Tuning a nanobody against an adenosylcobinamide kinase

A phenylalanine in one of the target's loops marks this binding site, an aromatic ring among a proline, an isoleucine and a leucine, with charged residues around them. The target is the bifunctional adenosylcobinamide kinase/adenosylcobinamide-phosphate guanylyltransferase from Bacillota, or possibly one domain of it. All structures and binding outcomes here are computed, not measured.

Target sequence: MHLIIGGKGQGKLRYALSLGFTQEDVARSLPTNKPILYGLQTLTREDPALTAADIPDCIVICDELGCGVVPMGYEDRAWRERTGRLLCDLAAKAARVDRVFCGIPMRLK

Starting nanobody: QVQLQESGGGLVQAGGSLRLSCAASGIIASFSFMAWYRQTPGKQRERIAIIKRNGAANYVDSVKGRFTISRDDAKNTMYLQMNSLIPEDTAVYYCNLLLIEPPSPTEFWGRGTQVTVSS

Backbone model:
């Protein structure tokens, strides 16, 4: 697994595509055989029971849900925690983890 | 260093079949993509099939249903079964490996094998 994380709009998908992929290689829902799974944070919102075992061995792109302000509600806090825990589980088994900041990929693992 | 070597190309009549092989040396057992590309003179290389290590595969529409990519990790070999060949499939076929390991994602290419489909 190659896990790509970063804030919204930081260029995560552009980075993934630069590795030799096109928009046709991108899935936004499960199940998929596509090389790139985009928007994992949306999937965790839609399916609270989603686990690392449900995520295919591919390039996985997820927004960092670091709300810099106090969370406004229980569901948003629960969603942020689920996504954060899932990202930790994925990062532990990933072959590579990159964080994209201002279009610049930084290797974490 | 990884080296890729294609085999199985040649001349075949339309409607025929070929099986291409790509032997890889020095592959690290890690997360990777393997793919087949093809190129005709004066055109850009086109990726026609891609396979993950777990065997999940994707194809471009022009070959879907006719071509099958497969991977044997025990033999460090990727295959392309090409059925129902047409003259438009005439190209140089390239093996590609994308390794996603540190320090940086790295592509490796074979030298290519010619496939010629006669009418």
């Amino acid at each position: 697994m190659h896990l790509i994380i970063g804030g919204k709009g930081q260029g995560k998908l552009r980075y993934a595509l630069s590795l030799g992929f096109t928009q046709e290689d991108v899935a936004r829902s499960l199940p998929t055989n596509k090389p790139i799974l985009y928007g994992l944070q949306t999937l965790t919102r839609e399916d609270p029971a989603l686990t690392a075992a449900d995520i295919p061995d591919c390039i996985v792109i997820c927004d960092e849900l670091g709300c810099g302000v106090v969370p406004m509600g229980y569901e948003d806090r629960a969603w942020r925690e689920r996504t954060g825990r899932l990202l930790c589980d994925l990062a532990a088994k990933a072959a590579r983890v990159d964080r994209v900041f201002c279009g610049i990929p930084m290797r974490l693992k | 260093q990884v080296q890729l070597q294609e085999s199985g190309g040649g001349l075949v009549q339309a409607g025929g079949s070929l099986r291409l092989s790509c032997a890889a040396s020095g592959i690290i057992a890690s997360f990777s993509f393997m793919a087949w590309y093809r190129q005709t003179p004066g055109k850009q290389r086109e990726r026609i099939a891609i396979i993950k290590r777990n065997g999940a595969a994707n194809y471009v529409d022009s070959v879907k249903g006719r071509f099958t990519i497969s991977r044997d990790d025990a033999k460090n070999t990727m295959y392309l079964q090409m059925n129902s060949l047409i003259p438009e499939d005439t190209a140089v076929y390239y093996c590609n490996l994308l390794l996603i390991e540190p320090p940086s994602p790295t592509e490796f290419w074979g030298r290519g094998t010619q496939v010629t489909v006669s009418s």

Residues are numbered sequentially along each chain, not by an antibody scheme. That phenylalanine is the target's F21, and in the starting model the binder's F33, I50 and L98 all lie against it. The binder's framework R47 forms a salt bridge with target D25, and its CDR3 runs past target R96. Each mutant is made from the best design so far, the incumbent, and compared with it.

1. Q: Do F31N and P102G together improve complementarity with the target? A: No, predicted binding worsens sharply, and the mutant has no reliable pose. In the incumbent, F31 of CDR1 rests against target M1, H2, D57 and C58, while P102 of CDR3 only grazes target R96 and R107. Asparagine replaces a broad ring with a small amide, and glycine loosens the backbone. Either could be responsible.

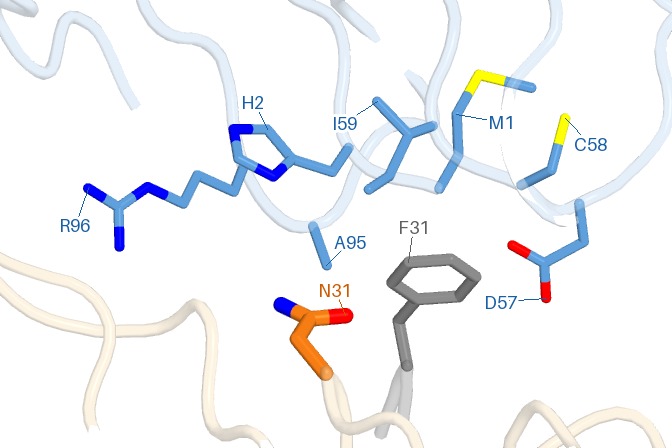
F31N near target M1, H2, D57 and C58, with the old side chain gray, the new one orange and target residues blue. Each close-up shows one of several predicted models, with close polar atoms joined by dashes; the description keeps to bonds found in a majority of the models.

2. Q: Tighter or looser binding after F33D? A: Much looser, by prediction, with no dependable pose. The CDR1 ring of F33 sits against target F21, P35 and I59, all nonpolar. Aspartate probably fails there twice over: it covers less surface, and its charge is costly to bury without a partner.

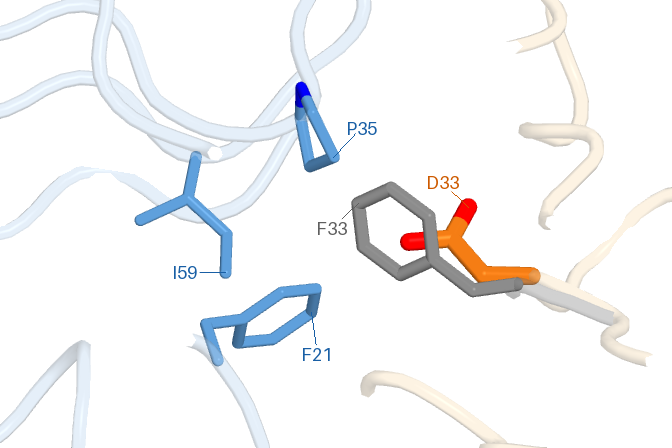
F33D laid onto the incumbent's pose, with target F21, P35 and I59.

3. Q: Would I100M hurt the binder's grip on the target? A: Yes, the predicted grip weakens greatly, and no convincing complex emerges. I100 in CDR3 leans on target H2 and R96. Methionine is also hydrophobic, but it is unbranched and more flexible, which suggests that this spot depends on shape as well as greasiness.

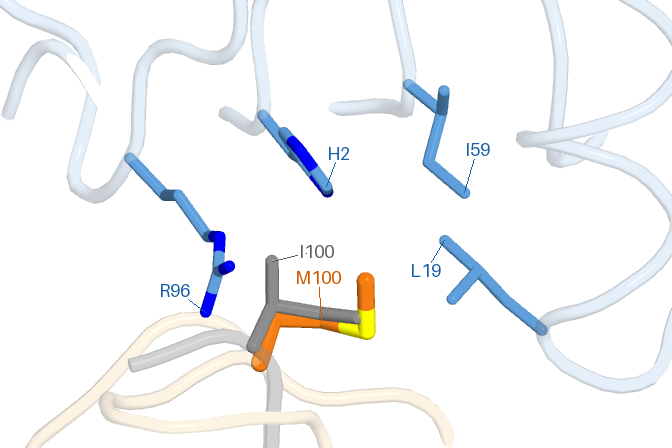
I100M with target H2, L19, I59 and R96.

4. Q: Does pairing N54D with E101G strengthen the binder's hold? A: Yes, the modelled hold is stronger. In CDR2, N54 has no steady target contact, whereas D54 just reaches target D57. In CDR3, position 101 brushes target R96 both before and after, and binder L98 gains contact with target L19. These small shifts do not clearly explain the gain, and neither substitution can claim it alone. Both are carried forward.

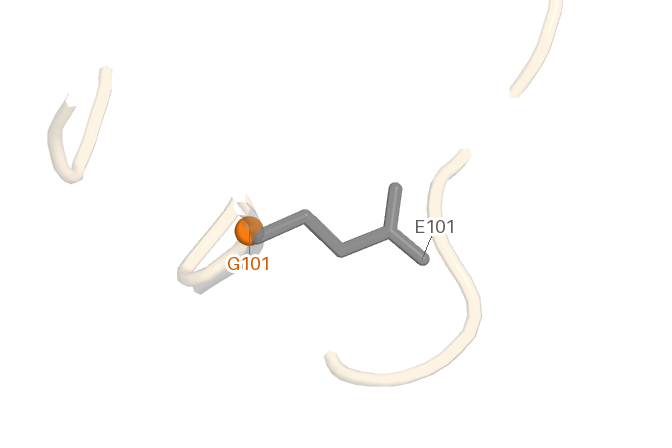
E101G, with no target residue close enough to be drawn.

5. Q: How does the mutant with I50W and P102D stack up against the incumbent? A: Far behind in predicted binding, without a trustworthy pose. I50 in CDR2 fits against target F21 and P35, where tryptophan may be too bulky. Aspartate at 102 adds a charge and removes proline's restraint on CDR3 beside target R96 and R107. The two effects cannot be separated.

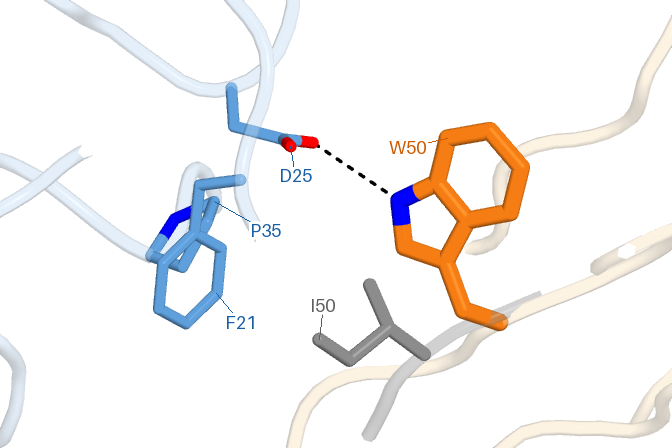
I50W with target F21, D25 and P35.

6. Q: Does S30N improve the fit at the interface? A: No, predicted binding worsens. Neither serine nor asparagine at this CDR1 position touches the target consistently, so the contacts do not explain the loss.

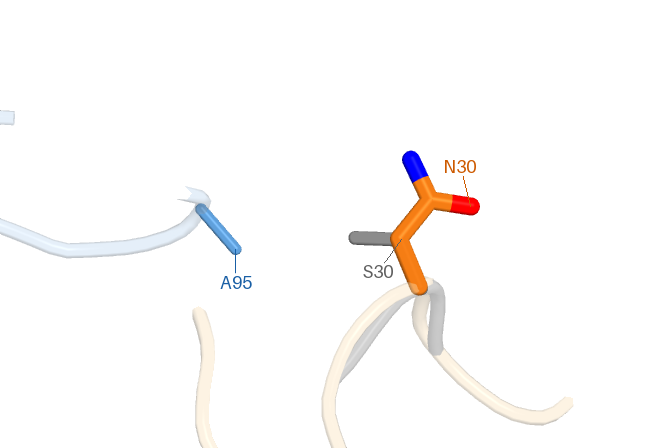
S30N with target A95.

7. Q: Tighter or looser binding after F33V and I100W? A: Far looser in the prediction, which finds no settled pose. Valine offers much less surface to target F21, P35 and I59 than F33 does, while tryptophan puts a large double ring where I100 meets target H2 and R96. Both remain hydrophobic, so a mismatch in size at either position is plausible.

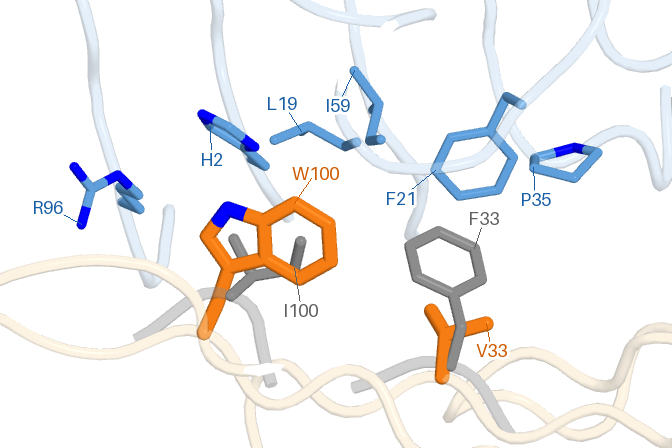
I100W and F33V laid onto the incumbent's pose, with target H2, L19, F21, P35, I59 and R96.

8. Q: Would L98T hurt the binder's grip? A: Yes, it is expected to weaken binding severely, and the mutant cannot be placed with confidence. L98 in CDR3 contacts target L19 and F21. Threonine is shorter and carries a hydroxyl, so it likely leaves a gap and brings polarity to an oily surface.

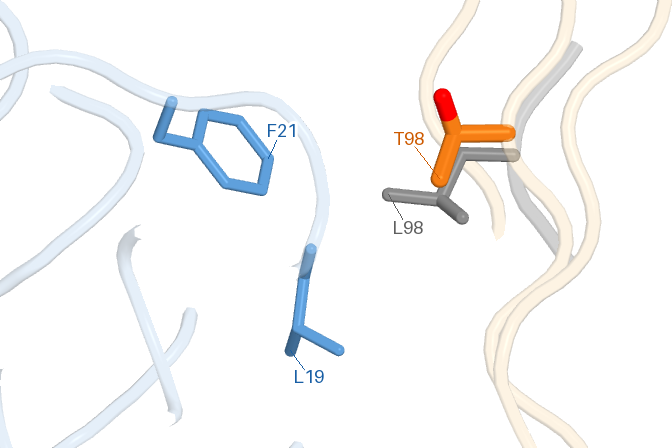
L98T with target L19 and F21.

9. Q: Does K52R strengthen how the binder holds the target? A: Yes, predicted binding strengthens. K52 in CDR2 lies against target D57 and C58. R52 hydrogen-bonds to the backbone of target T32 and K34 and rests against target N33, P56 and C58. Nearby, binder D54 settles against target D57 and hydrogen-bonds to its backbone, and binder F33 reaches target C58. The charge is unchanged, so the gain probably comes from arginine's flat guanidinium group, which can donate to several carbonyls at once. R52 joins the incumbent.

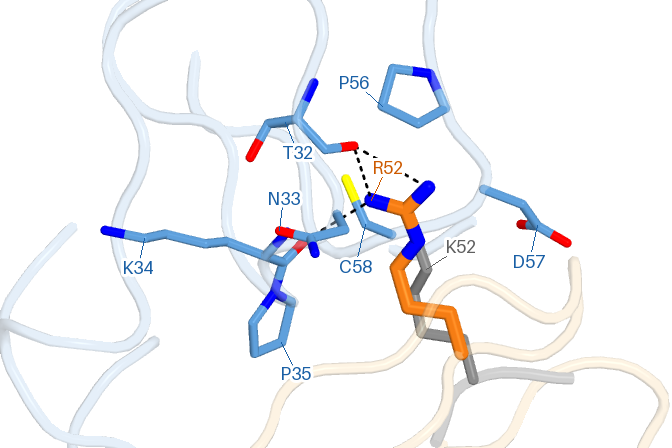
K52R with target T32, N33, K34, P56, D57 and C58.

10. Q: How does R52A compare with the incumbent? A: It falls behind in computed binding. Alanine gives up the bonds to the backbone of target T32 and K34 and only skims target D57. Binder A57 and N58 also lose their hydrogen bonds to target N33, and binder F33 loses target C58. Arginine appears to steady its neighbours as well as making contacts itself.

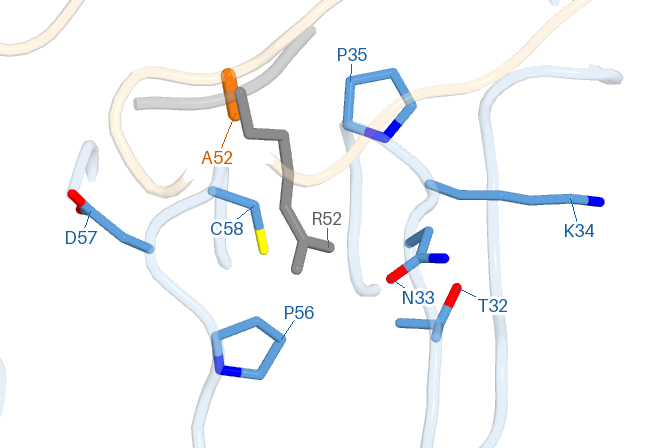
R52A with target T32, N33, K34, P56, D57 and C58.

11. Q: Does F31L improve complementarity with the target? A: No, modelled binding worsens. Leucine keeps target M1 and H2 but misses target D57 and C58. Elsewhere, binder F33 loses target C58, and binder I100 and P105 lose target R96. The full ring seems necessary to span both stretches of the target and keep the binder seated.

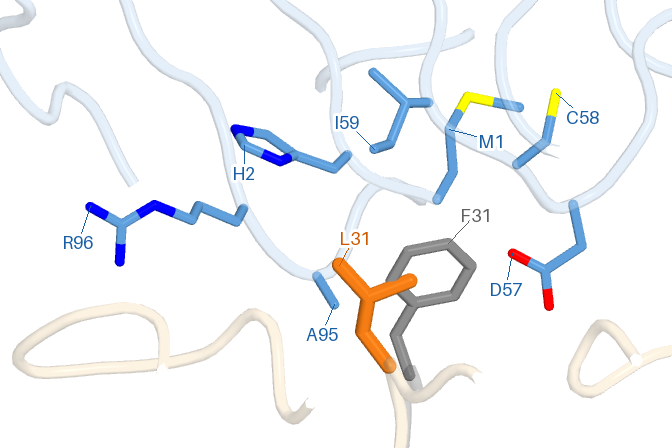
F31L with target M1, H2, D57 and C58.

12. Q: Tighter or looser binding after N58T? A: Tighter, as predicted. N58 in CDR2 hydrogen-bonds to target N33, whereas T58 nestles against target N33 and K34. Binder A57 loses its backbone bond to target N33, but binder I50 gains contact with target F21. The compact, branched threonine may allow a closer fit that outweighs the lost hydrogen bonds. T58 is carried forward.

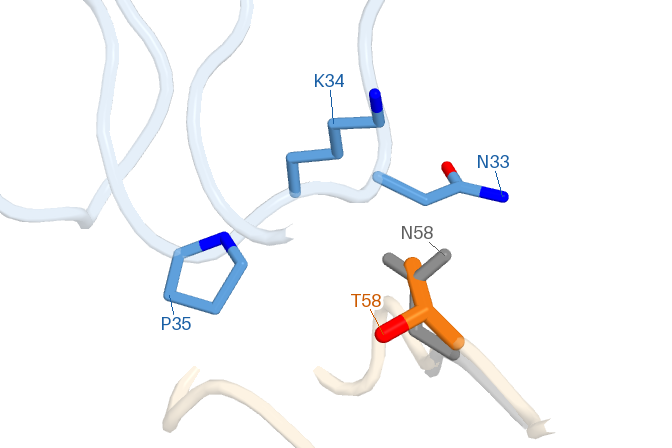
N58T with target N33, K34 and P35.

13. Q: Would I50T hurt the binder's grip? A: Yes, predicted binding weakens greatly. Isoleucine touches target F21 and P35, but threonine makes no lasting contact. Binder R52 also loses target C58, and binder D54 loses its bond to the backbone of target D57. Threonine keeps isoleucine's branching, so its shorter reach and polar hydroxyl are the likely problems.

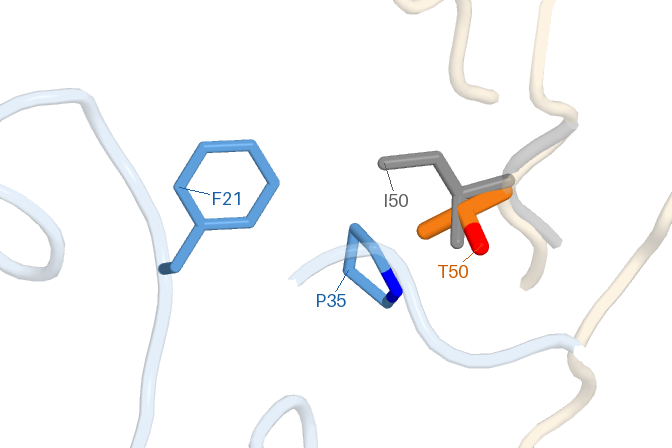
I50T with target F21 and P35.

14. Q: Does combining R52A with P102S strengthen the binder's hold? A: No, the computed hold gets weaker. A52 again forfeits the bonds to target T32 and K34, and binder I50 loses target P35. In CDR3, the backbone of S102 bonds to target R96 and R107 and that of P103 to target R107, while binder G101 loses its bond to target R96. R52A alone is already unfavorable in mutant 10, so it is the likelier cause, and the new bonds do not make up the difference.

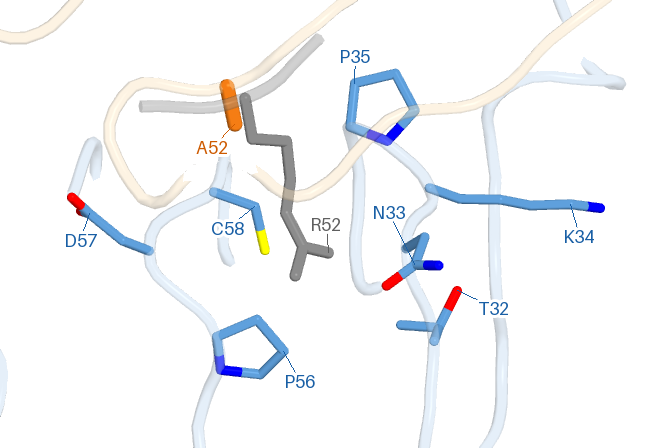
R52A with target T32, N33, K34, P56, D57 and C58.

15. Q: How does P102A stack up against the incumbent? A: Roughly level in predicted binding. Where proline only grazes target R96 and R107, the backbone of A102 hydrogen-bonds to both. Binder P103 gains a backbone bond to target R107 and binder L98 picks up target L19, but binder G101 loses its bond to target R96. CDR3 seems to exchange one workable arrangement for another, and the incumbent keeps P102.

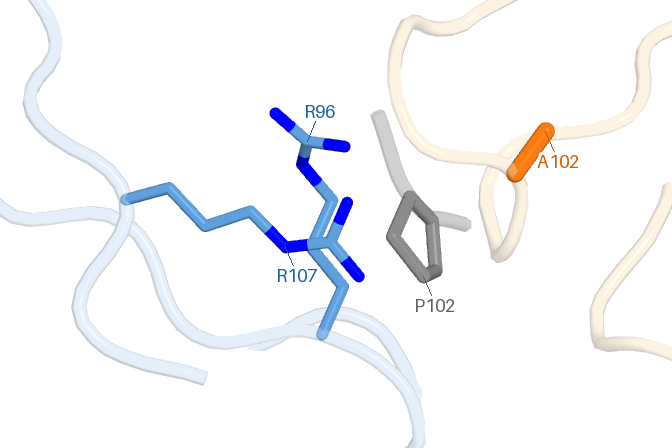
P102A with target R96 and R107.

16. Q: Do R52K and S104Q together improve the fit? A: No, binding is predicted to worsen. Lysine returns to target D57 and C58 without arginine's backbone bonds. Binder D54 lets go of target D57, and binder I100 loses target I59. Position 104 in CDR3 scarcely meets target R96 as either serine or glutamine. Mutant 9 points to the lysine as the cause, although S104Q is not tested alone.

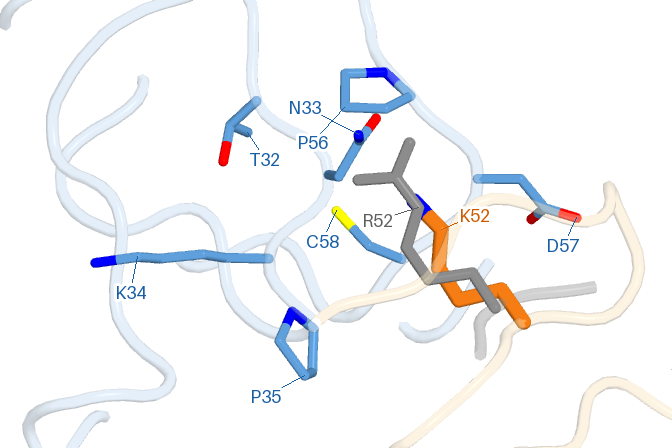
R52K with target T32, N33, K34, P56, D57 and C58.

17. Q: Tighter or looser binding after R52D? A: Much looser, according to the model. Aspartate cannot donate arginine's hydrogen bonds and hardly reaches target D57. Binder D54 loses its backbone bond to that residue and now sits near its like charge. Binder I50 loses target P35, though binder L98 gains target L19. Repulsion among the three aspartates may explain why this costs more than alanine does.

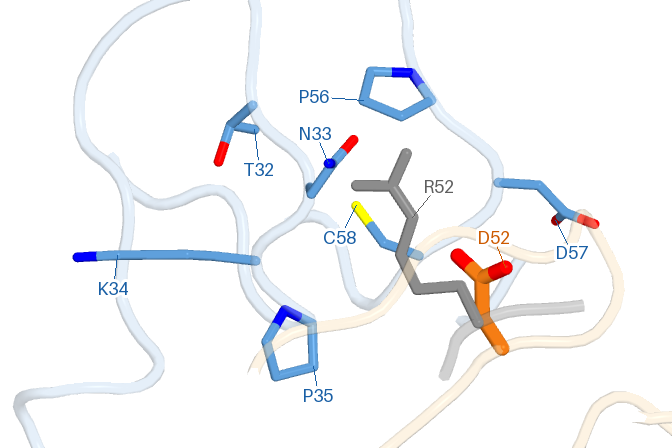
R52D with target T32, N33, K34, P56, D57 and C58.

The best design overall is mutant 12, carrying K52R, N54D, N58T and E101G. It has a confidently modelled interface and is predicted to bind far better than the starting nanobody.

Final nanobody: QVQLQESGGGLVQAGGSLRLSCAASGIIASFSFMAWYRQTPGKQRERIAIIRRDGAATYVDSVKGRFTISRDDAKNTMYLQMNSLIPEDTAVYYCNLLLIGPPSPTEFWGRGTQVTVSS

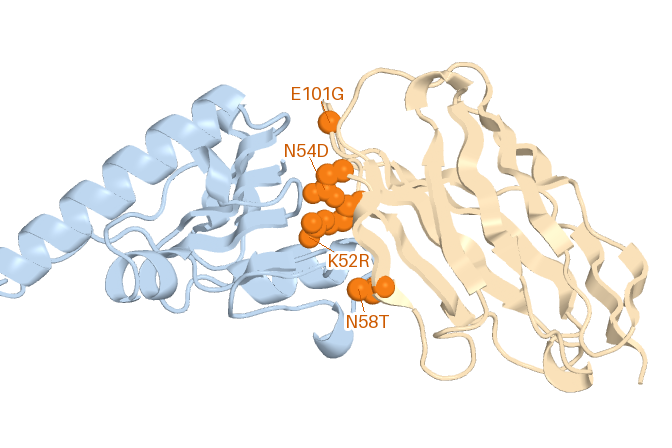
The final complex, with the target pale blue, the binder pale orange and side chains that differ from the start as orange spheres.

The predictions favor a closely fitted nonpolar core. The binder's F33, I50 and L98 cover target F21 and its neighbours, an aromatic ring at binder position 31 spans target M1, H2, D57 and C58, and a branched isoleucine at 100 meets target H2, I59 and R96. Smaller polar or charged residues at 33, 50 and 98 are best avoided, and even the mild hydrophobic swaps F31L and I100M lose predicted binding.

Around that core, the models favor arginine at binder position 52 to bond with the backbone of target T32 and K34, ahead of lysine, alanine and especially aspartate. They prefer threonine to asparagine at 58, beside target N33 and K34, and serine to asparagine at 30. Binder D54 and G101, supported only as a pair, end up bonding to the backbone of target D57 and to target R96, respectively. Position 102 accepts proline or alanine. The binder's R47 salt bridge to target D25 and the contacts of P103 and P105 with target R96 are present in the final model, but no mutant alters those binder residues.